# Nanobody designs against a DUF47 family protein

Target, a DUF47 family protein from Ignisphaera aggregans: MNRTNIVQMLEDTVYKHSRYVERCKIALKRVSQGKKLDKLNEGLSNLAKLSKRLEEILRFISDSLSSKNLSIEEIESIATITFYIYEVSVEEERVIWLKYAKEFSNEQQIEDVNAHLMRLEHLKNVAKEVLDNVEKCSTFLFR

Starting nanobody binder, numbered sequentially along its chain: EVQLVESGGGLVQAGGSLRLSCVASGITSNLDSIAWYRQPPGNERDWVATILRNLEFYADSVKGRFTVSRDNAKNTLYLQMNSLEPEDTATYYCWDFLRKIWGQGTLVTVSS

Predicted complex (target, then binder):
């Protein structure tokens, strides 16, 4: 996998995730106004697929950092996008799942939400790992 | 080596505008590892905005009101803040998360 493809893949996936965050916010407002759940469920399904995809890409990046010769530009791009995922994307999706849980109170739906929150913790941990590895790379490269 | 210097803060009435600058010295690449943060009085630092090559990202509280941009020739990031509200009162910082360097901050006070 060349450096342009991996950075572009991560960037595109983060962008799509942010779009579904906004769609889910709109759909949650409509549900709280008594409208049907169909668009919310579709939005949540896609949001979860995208955050799982982010984790997959970040795991690949983490494995590749020690075995690939990445340019300074590529390292900076990875760090920027991963920082956004770590600091913003995870939290935005967490809030959506918590608001979704507020609209429903049955035990099965709460368990499903908890599973998604656990998945987001895994994503956050992988993002942290990438940021730590990028810091190690930048220390060696910039000293 | 790398230094970040924020400027452009001041006192402004609610509804007003300010443009903040973050001048980065010692960086020879694009400004892709620098984000804007703010620290309201007595609170933690909060993320505000990030510019990444093809994308701009904003905290919900500032979307539609703030615009981030950069001028690579001047090694400067900008934060255009419009429709300011009293809750925007904070010290605003640049953060280079790759090099773990904060700027000194610039104070923005929004009066009601």
């Amino acid at each position: 996998m060349n450096r342009t493809n991996i950075v572009q893949m991560l960037e595109d996936t983060v962008y799509k995730h942010s779009r579904y965050v906004e769609r889910c916010k709109i759909a949650l407002k409509r549900v709280s106004q008594g409208k049907k759940l169909d668009k919310l469920n579709e939005g949540l399904s896609n949001l979860a697929k995208l955050s799982k995809r982010l984790e997959e890409i970040l795991r690949f990046i983490s494995d590749s950092l020690s075995s690939k010769n990445l340019s300074i530009e590529e390292i900076e791009s990875i760090a920027t996008i991963t920082f956004y995922i770590y600091e913003v994307s995870v939290e935005e999706e967490r809030v959506i799942w918590l608001k979704y849980a507020k609209e429903f109170s049955n035990e099965q739906q709460i368990e499903d939400v908890n599973a998604h929150l656990m998945r987001l913790e895994h994503l956050k941990n992988v993002a942290k790992e990438v940021l730590d590895n990028v810091e190690k790379c930048s220390t060696f490269l910039f000293r | 080596e790398v230094q970040l210097v924020e400027s452009g803060g001041g006192l402004v009435q609610a509804g007003g505008s300010l443009r903040l600058s973050c001048v980065a010295s010692g960086i020879t690449s694009n400004l892709d590892s620098i984000a804007w943060y703010r620290q309201p009085p007595g609170n933690e630092r909060d993320w505000v905005a990030t510019i990444l090559r093809n994308l701009e990202f904003y905290a919900d509280s500032v979307k539609g009101r703030f615009t981030v941009s950069r001028d690579n020739a001047k090694n400067t990031l900008y934060l255009q803040m419009n429709s300011l509200e009293p809750e925007d009162t904070a010290t605003y910082y640049c953060w280079d998360f790759l090099r773990k360097i904060w700027g000194q901050g610039t104070l923005v006070t929004v009066s009601s």

All structures and binding effects here are model predictions, and experiments might show something different.

## The loops around target Thr80 and Tyr84

Design 1 mutates the starting binder's aspartate 32 to asparagine, asparagine 54 to arginine, phenylalanine 57 to isoleucine and arginine 99 to lysine. Predicted binding is weaker. In the starting design, which remains the incumbent, Phe57 rests against target Val14 and Tyr84, and Arg99 forms a salt bridge with target Glu76. The mutant cannot be placed reliably, so the fate of these contacts is unknown.

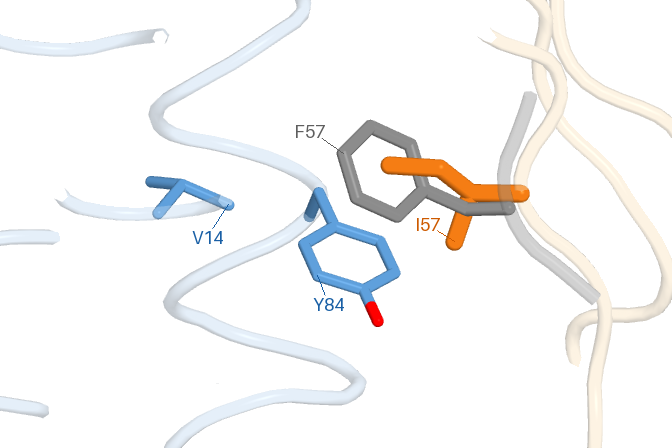
Binder phenylalanine 57 to isoleucine, with the old side chain gray, the new one orange, and target Val14 and Tyr84 blue. Only one of the repeated predictions is pictured each time, with dashes for its possible hydrogen bonds; the text follows the consensus of the predictions, so the two can differ.

Design 2 changes serine 33 to threonine in CDR1 and lysine 100 to threonine in CDR3, and it ranks worse. Ser33 only grazes target Thr80, while Lys100 forms a salt bridge with target Glu135. Losing that charge may matter, though there is no dependable model of the new complex.

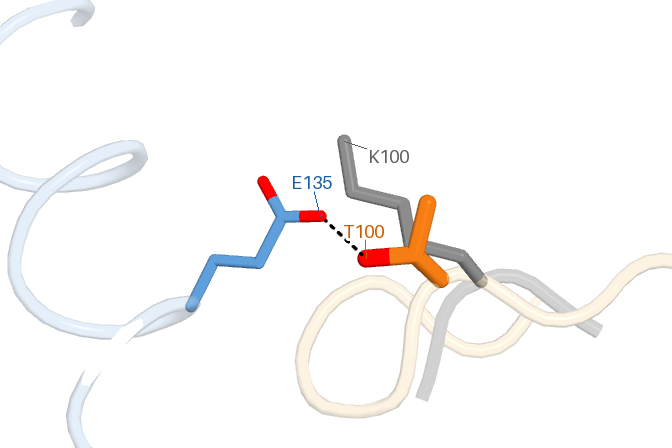
Binder lysine 100 to threonine, beside target Glu135.

Design 3 takes leucine 55 to arginine in CDR2 and leucine 98 to phenylalanine in CDR3. Its rank is about the same, so the incumbent stays. Arg55 forms salt bridges with target Glu11 and Asp12. Phe98 reaches target Ile75 and Val134 but lacks leucine's backbone hydrogen bond to target Ser138. The added contacts bring no net predicted benefit.

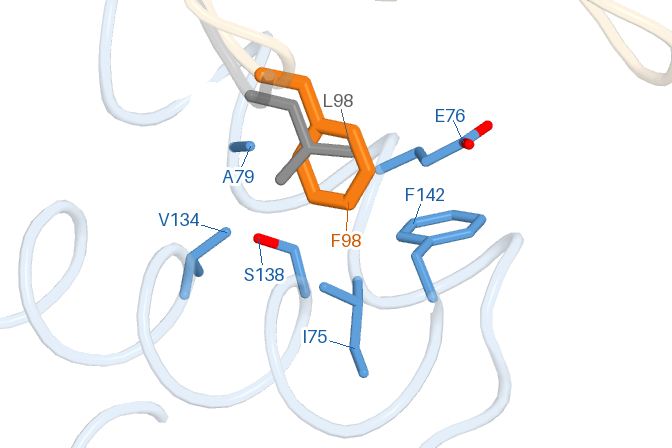
Binder leucine 98 to phenylalanine, among target Ile75, Glu76, Val134, Ser138 and Phe142.

Design 4 pairs aspartate 32 to asparagine with phenylalanine 57 to isoleucine. The calculation disfavors it. In the incumbent, the Asp32 backbone hydrogen bonds to target Thr80. Isoleucine, branched close to its backbone, may fit poorly where Phe57 meets target Val14 and Tyr84, but the mutant's placement is too uncertain to tell.

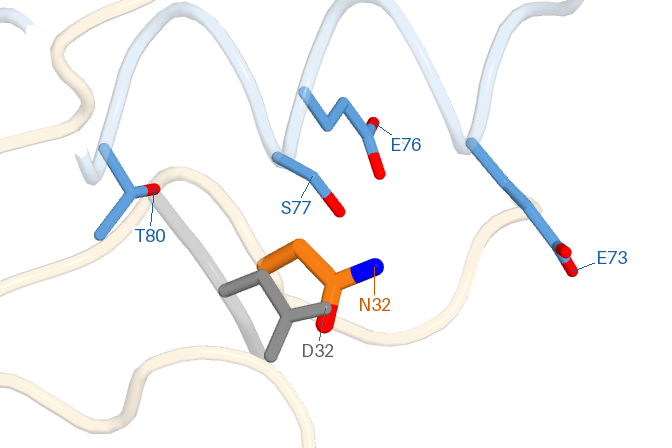
Binder aspartate 32 to asparagine, near target Glu73, Glu76, Ser77 and Thr80.

In design 5, serine 33 goes to proline and phenylalanine 97 to leucine, with a negative predicted effect. The incumbent's Phe97, in CDR3, covers target Ala79, Thr80 and Phe83. Leucine could alter that fit, or proline could distort the end of CDR1. No trustworthy structure emerges to separate these possibilities.

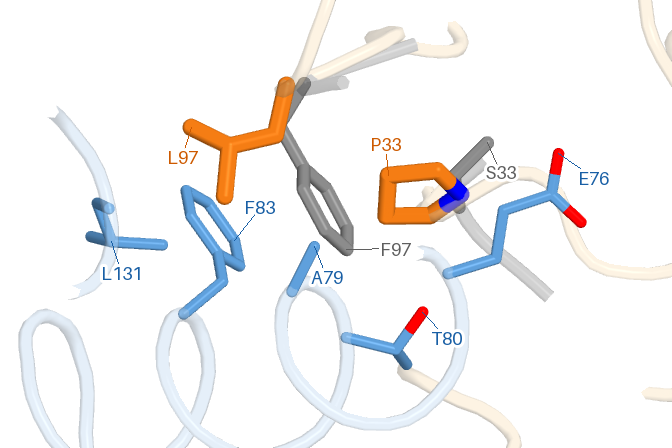
Binder phenylalanine 97 to leucine and serine 33 to proline, with target Ala79, Thr80 and Phe83.

Design 6 combines aspartate 32 to asparagine with arginine 53 to proline. Predicted binding is stronger, and this becomes the incumbent. Asn32 keeps the backbone bond to target Thr80, lies against Glu76 and hydrogen bonds to Ser77. In CDR2, Pro53 trades a salt bridge with target Glu11 for close contact with Glu11, Ser77 and Ile81. A neutral amide plausibly suits this acidic patch, and proline may steady the loop, but neither mutation is tested alone.

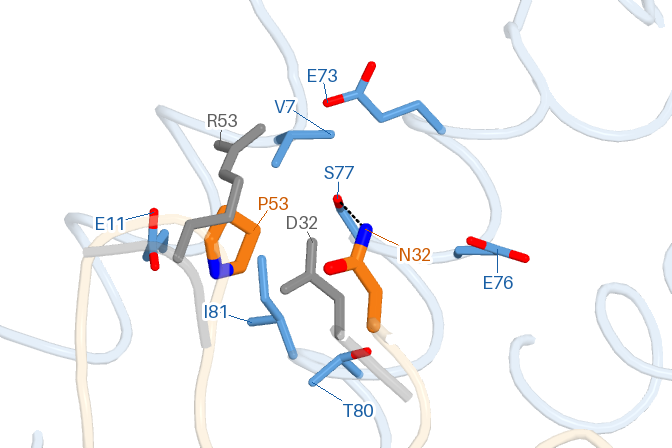
Binder arginine 53 to proline and aspartate 32 to asparagine, with target Glu11, Glu76, Ser77, Thr80 and Ile81.

## CDR3 and the target helix bearing Glu135

Design 7 changes serine 29 to lysine, leucine 52 to phenylalanine, proline 53 to valine and leucine 98 to arginine. It ranks far worse. The incumbent's Ser29 hydrogen bonds to target Glu76, and its Leu98 nestles among target Glu76, Val134, Ser138 and Phe142. Burying a charge in that partly nonpolar site could be costly, as could crowding CDR2, but without a reliable complex the cause stays open.

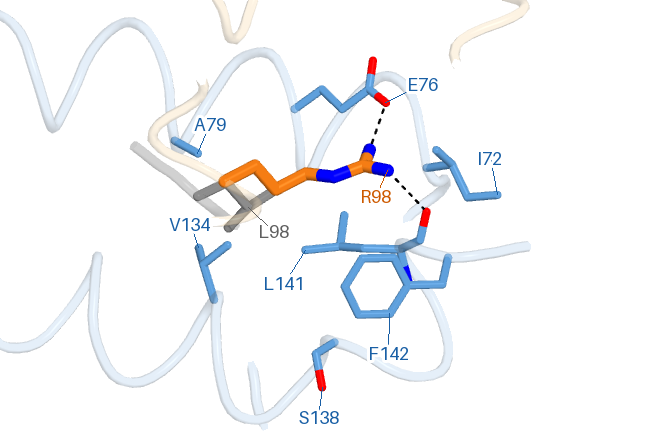
Binder leucine 98 to arginine, among target Glu76, Val134, Ser138 and Phe142.

Design 8, isoleucine 34 to methionine with lysine 100 to arginine, is disfavored by the calculation. Arg100 preserves lysine's salt bridge to target Glu135. In CDR1, Met34 only brushes target Thr80, where isoleucine has no lasting contact. Binder Ser33 now touches target Thr80 while binder Asn32 loses its backbone bond there, suggesting an unhelpful shift of the loop.

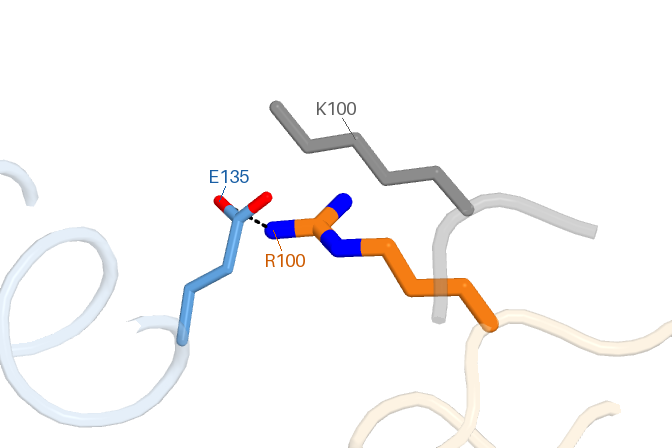
Binder lysine 100 to arginine, beside target Glu135.

Design 9 joins phenylalanine 57 to isoleucine with lysine 100 to arginine, and predicted binding is much weaker. The incumbent's Phe57 touches target Val14, Ser18 and Tyr84, while the mutant has no well-defined binding position. Every design with Ile57 shares that problem, which casts suspicion on isoleucine without isolating it.

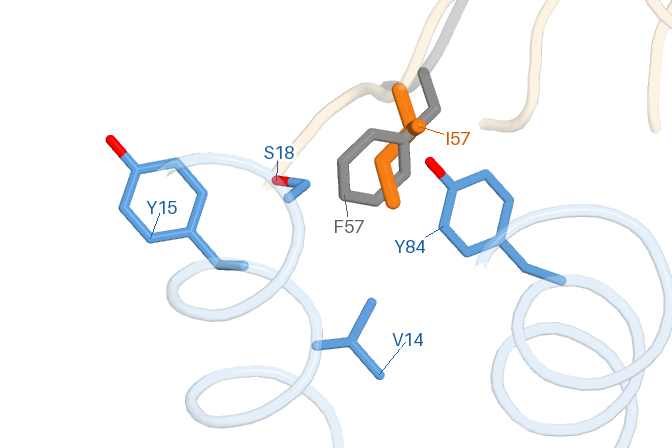
Binder phenylalanine 57 to isoleucine, with target Val14, Tyr15, Ser18 and Tyr84.

Design 10 mutates phenylalanine 97 to alanine and lysine 100 to arginine. It ranks far better and becomes the incumbent. Ala97 contacts target Ala79 and Phe83, and neighboring binder Leu98 gains target Ile75 and Ala79. Arg100 keeps the bridge to target Glu135, adds one to Asp132 and hydrogen bonds to the Leu131 backbone. Since Arg100 also appears in losing designs, removing the bulky ring may be what lets CDR3 settle and use arginine's reach.

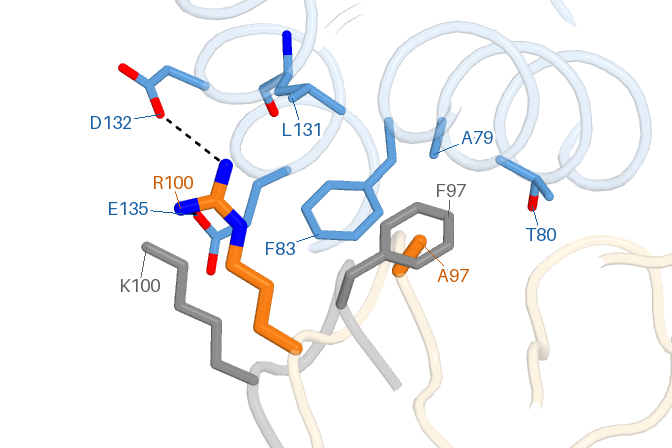
Binder lysine 100 to arginine and phenylalanine 97 to alanine, with target Ala79, Phe83, Leu131, Asp132 and Glu135.

## CDR2 at target Glu11, and the neighboring loops

Design 11 changes asparagine 30 to serine, asparagine 54 to arginine, leucine 55 to threonine and phenylalanine 57 to leucine. The predicted effect is positive, and all are carried forward. Ser30 turns a glancing contact with target Glu73 into a hydrogen bond. Arg54 exchanges side-chain hydrogen bonds to target Gln8 and Glu11 for a salt bridge with Asp12, a plausible match for this acidic stretch. Thr55 preserves leucine's contacts, while Leu57 keeps target Tyr84 and gives up Val14.

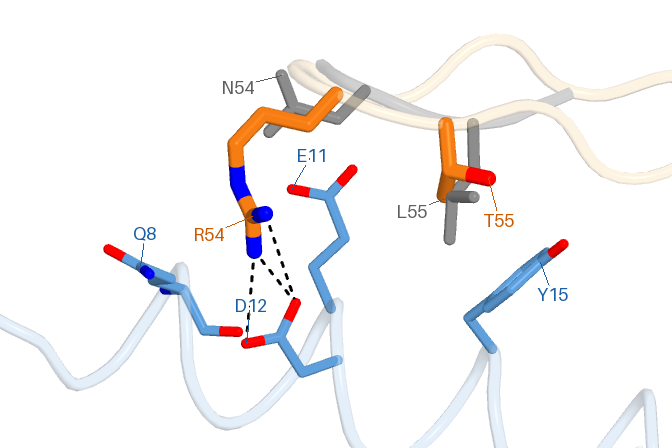
Binder asparagine 54 to arginine and leucine 55 to threonine, with target Gln8, Glu11, Asp12 and Tyr15.

Design 12 takes serine 29 to leucine and leucine 57 to tryptophan, a pair predicted to be severely damaging. Leu29 loses serine's hydrogen bond to target Glu76 and its contact with Ile72. Trp57 spreads across target Glu11, Val14, Ile81 and Tyr84, but binder Pro53 loses target Glu11 and Ser77, and framework Tyr37 loses its hydrogen bond to target Glu87. The large ring may gain contacts by displacing its neighbors.

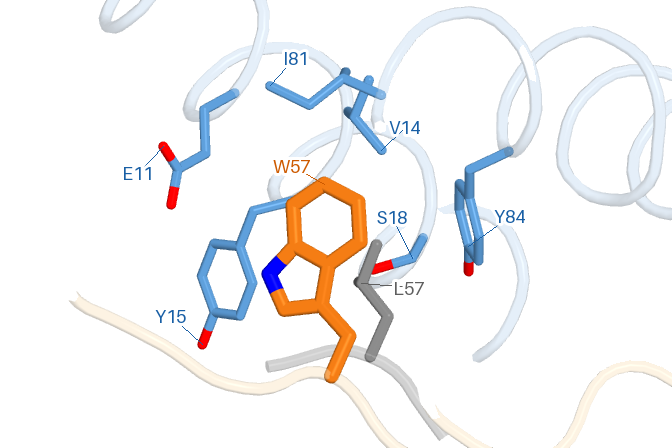
Binder leucine 57 to tryptophan, among target Glu11, Val14, Ile81 and Tyr84.

Design 13 carries serine 33 to histidine, tryptophan 95 to methionine, leucine 98 to histidine and arginine 100 to lysine. The calculation strongly disfavors it. Binder His33 and Met95 keep their predecessors' partners. His98 hydrogen bonds to target Ser138 but loses Ile75 and Phe142, and Lys100 bridges to target Asp132 instead of holding Glu135 and Leu131. A poorer nonpolar fit in CDR3 is one possible cause.

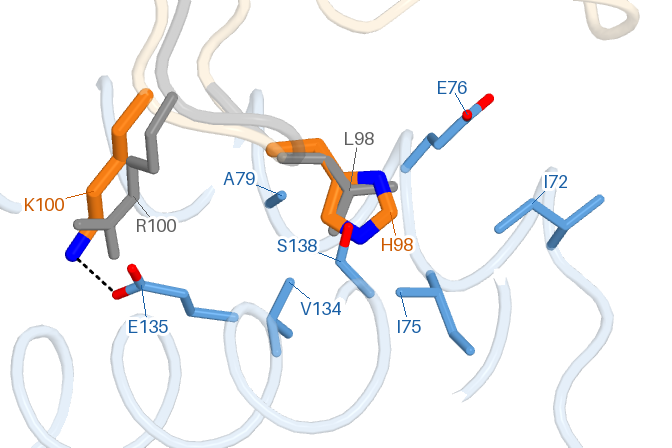
Binder leucine 98 to histidine and arginine 100 to lysine, with target Ile75, Val134, Glu135 and Ser138.

Design 14, threonine 55 to serine with alanine 97 to serine, is predicted to be tolerated without gain, so the incumbent stays. Ser55 adds a side-chain hydrogen bond to target Glu11. Ser97 bonds to the backbone of target Thr80 but loses contact with Ala79. The new bonds may only repay the cost of removing water from these polar groups.

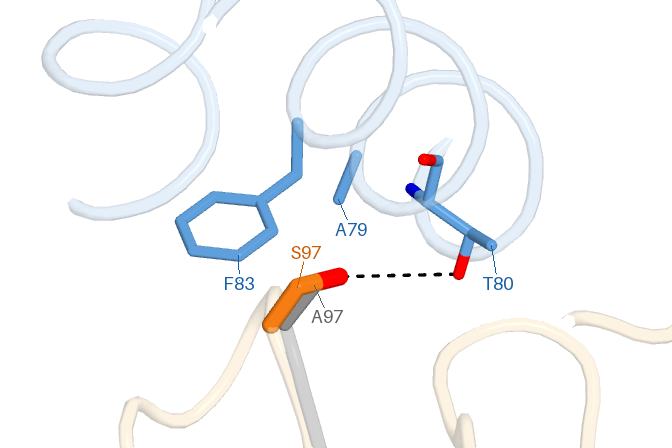
Binder alanine 97 to serine, near target Ala79, Thr80 and Phe83.

Design 15 pairs leucine 31 to valine with threonine 55 to serine. It is favored by the calculation and replaces the incumbent. Ser55 again hydrogen bonds to target Glu11, while neither residue at binder position 31 holds a steady contact. CDR1 nevertheless rearranges: Thr28 meets target Phe142, and binder Ser30 and Asn32 replace Ser29 in bonding to target Glu76. Valine may therefore act indirectly, through loop shape.

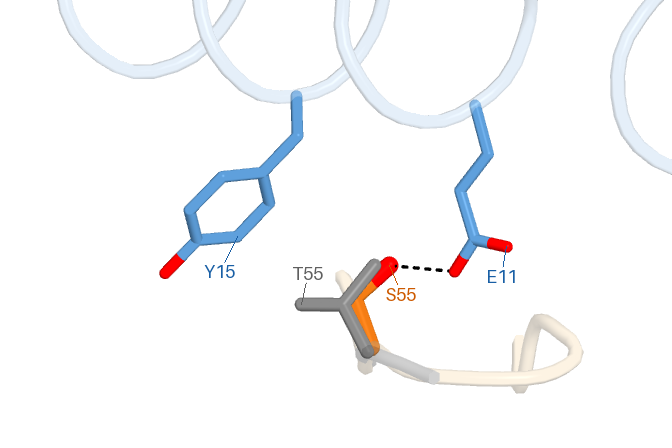
Binder threonine 55 to serine, beside target Glu11 and Tyr15.

Design 16 changes threonine 28 to tyrosine, leucine 52 to valine, serine 55 to histidine and arginine 99 to leucine. Predicted binding is essentially unchanged, and none is kept. Tyr28 adds contact with target Ile72 and a hydrogen bond to Glu76, while Leu99 gives up the salt bridge to that glutamate. The shorter Val52 loses target Thr80, and His55 retains the bonds to target Glu11. Gains and losses may cancel.

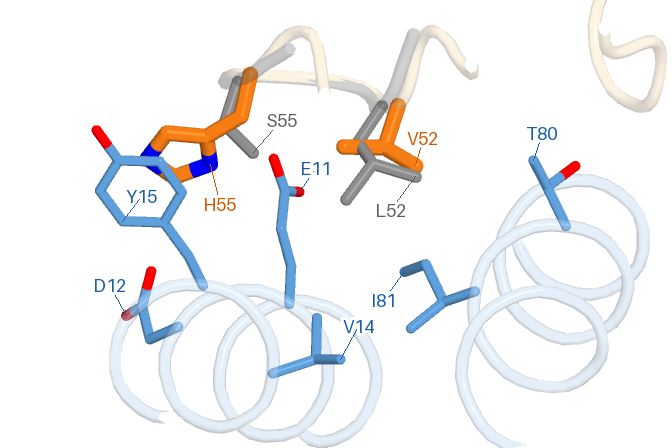
Binder leucine 52 to valine and serine 55 to histidine, with target Glu11, Tyr15, Thr80 and Ile81.

In design 17, proline 53 goes to asparagine and arginine 100 to isoleucine. The predicted effect is about neutral, leaving the incumbent in place. Asn53 replaces proline's packing with hydrogen bonds to target Glu11 and Ser77. Ile100 loses arginine's hold on target Leu131, Asp132 and Glu135. Either gains elsewhere compensate, or those salt bridges contribute less than their appearance suggests.

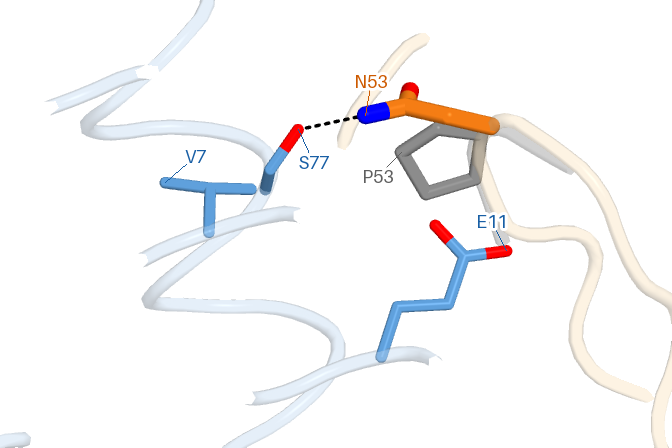
Binder proline 53 to asparagine, near target Val7, Glu11 and Ser77.

Design 18 mutates leucine 52 to threonine and alanine 97 to phenylalanine, and it ranks far worse. Thr52 gains a hydrogen bond to target Glu11 but loses Thr80, which Phe97 now covers along with target Ala79 and Phe83. Binder Ser55 and Leu57 both lose target Tyr15. As in design 10, bulk at position 97 appears unhelpful, although Thr52 may share the blame.

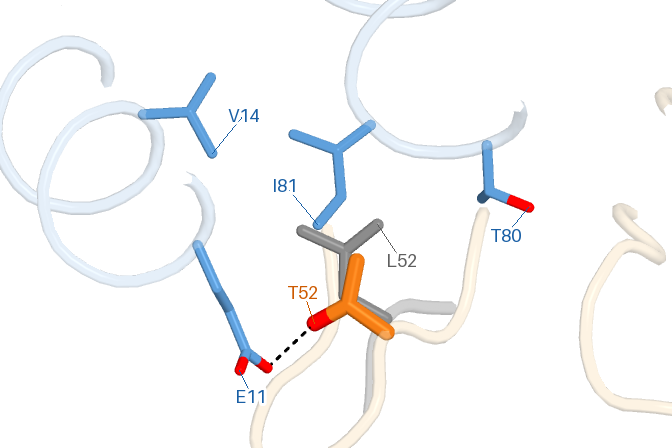
Binder leucine 52 to threonine, with target Glu11, Val14, Thr80 and Ile81.

## The whole interface

Design 15 is the best overall, ranking far better than the start, with a confidently predicted interface.

Its sequence: EVQLVESGGGLVQAGGSLRLSCVASGITSSVNSIAWYRQPPGNERDWVATILPRSELYADSVKGRFTVSRDNAKNTLYLQMNSLEPEDTATYYCWDALRRIWGQGTLVTVSS

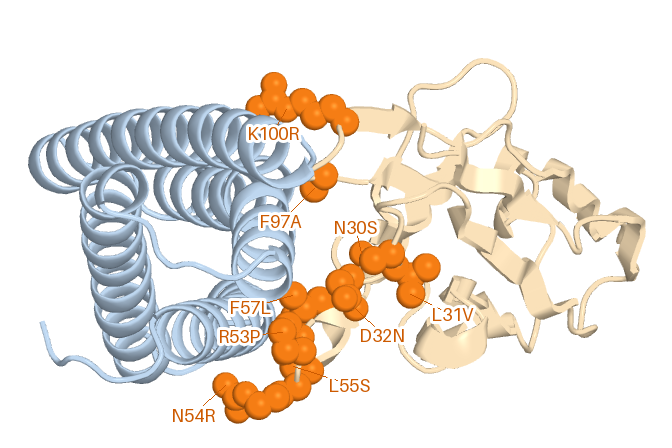
The whole final complex, with the target pale blue, the binder pale orange and side chains that differ from the start as orange spheres.

On this helical target, the predictions favor modest nonpolar side chains surrounded by polar and basic ones. In CDR3 they favor a small residue at position 97, alongside Trp95 against target Phe83, and a hydrophobic residue at 98 near target Ile75 and Val134. In CDR2 they favor Leu52 against target Thr80 and Ile81, and Leu57 against target Tyr15 and Tyr84. Framework Tyr37 and Trp47 extend this surface, while framework Asp60 and Lys63 pair with target Lys25 and Glu22, though none of these is varied.

Around the target's acidic residues, the predictions favor neutral hydrogen bond donors at binder positions 30, 32 and 55, with proline at 53 and arginine at 54. Binder Arg99 and Arg100 also meet acidic partners, but each can be replaced in combination with other mutations at little predicted cost.

The calculation disfavors designs that restore phenylalanine at binder position 97, put isoleucine or tryptophan at 57, or put arginine or histidine at 98. These preferences are inferences from grouped mutations. Across them, the predictions favor side chains that seem to let all the loops sit well together over those that only add contacts of their own.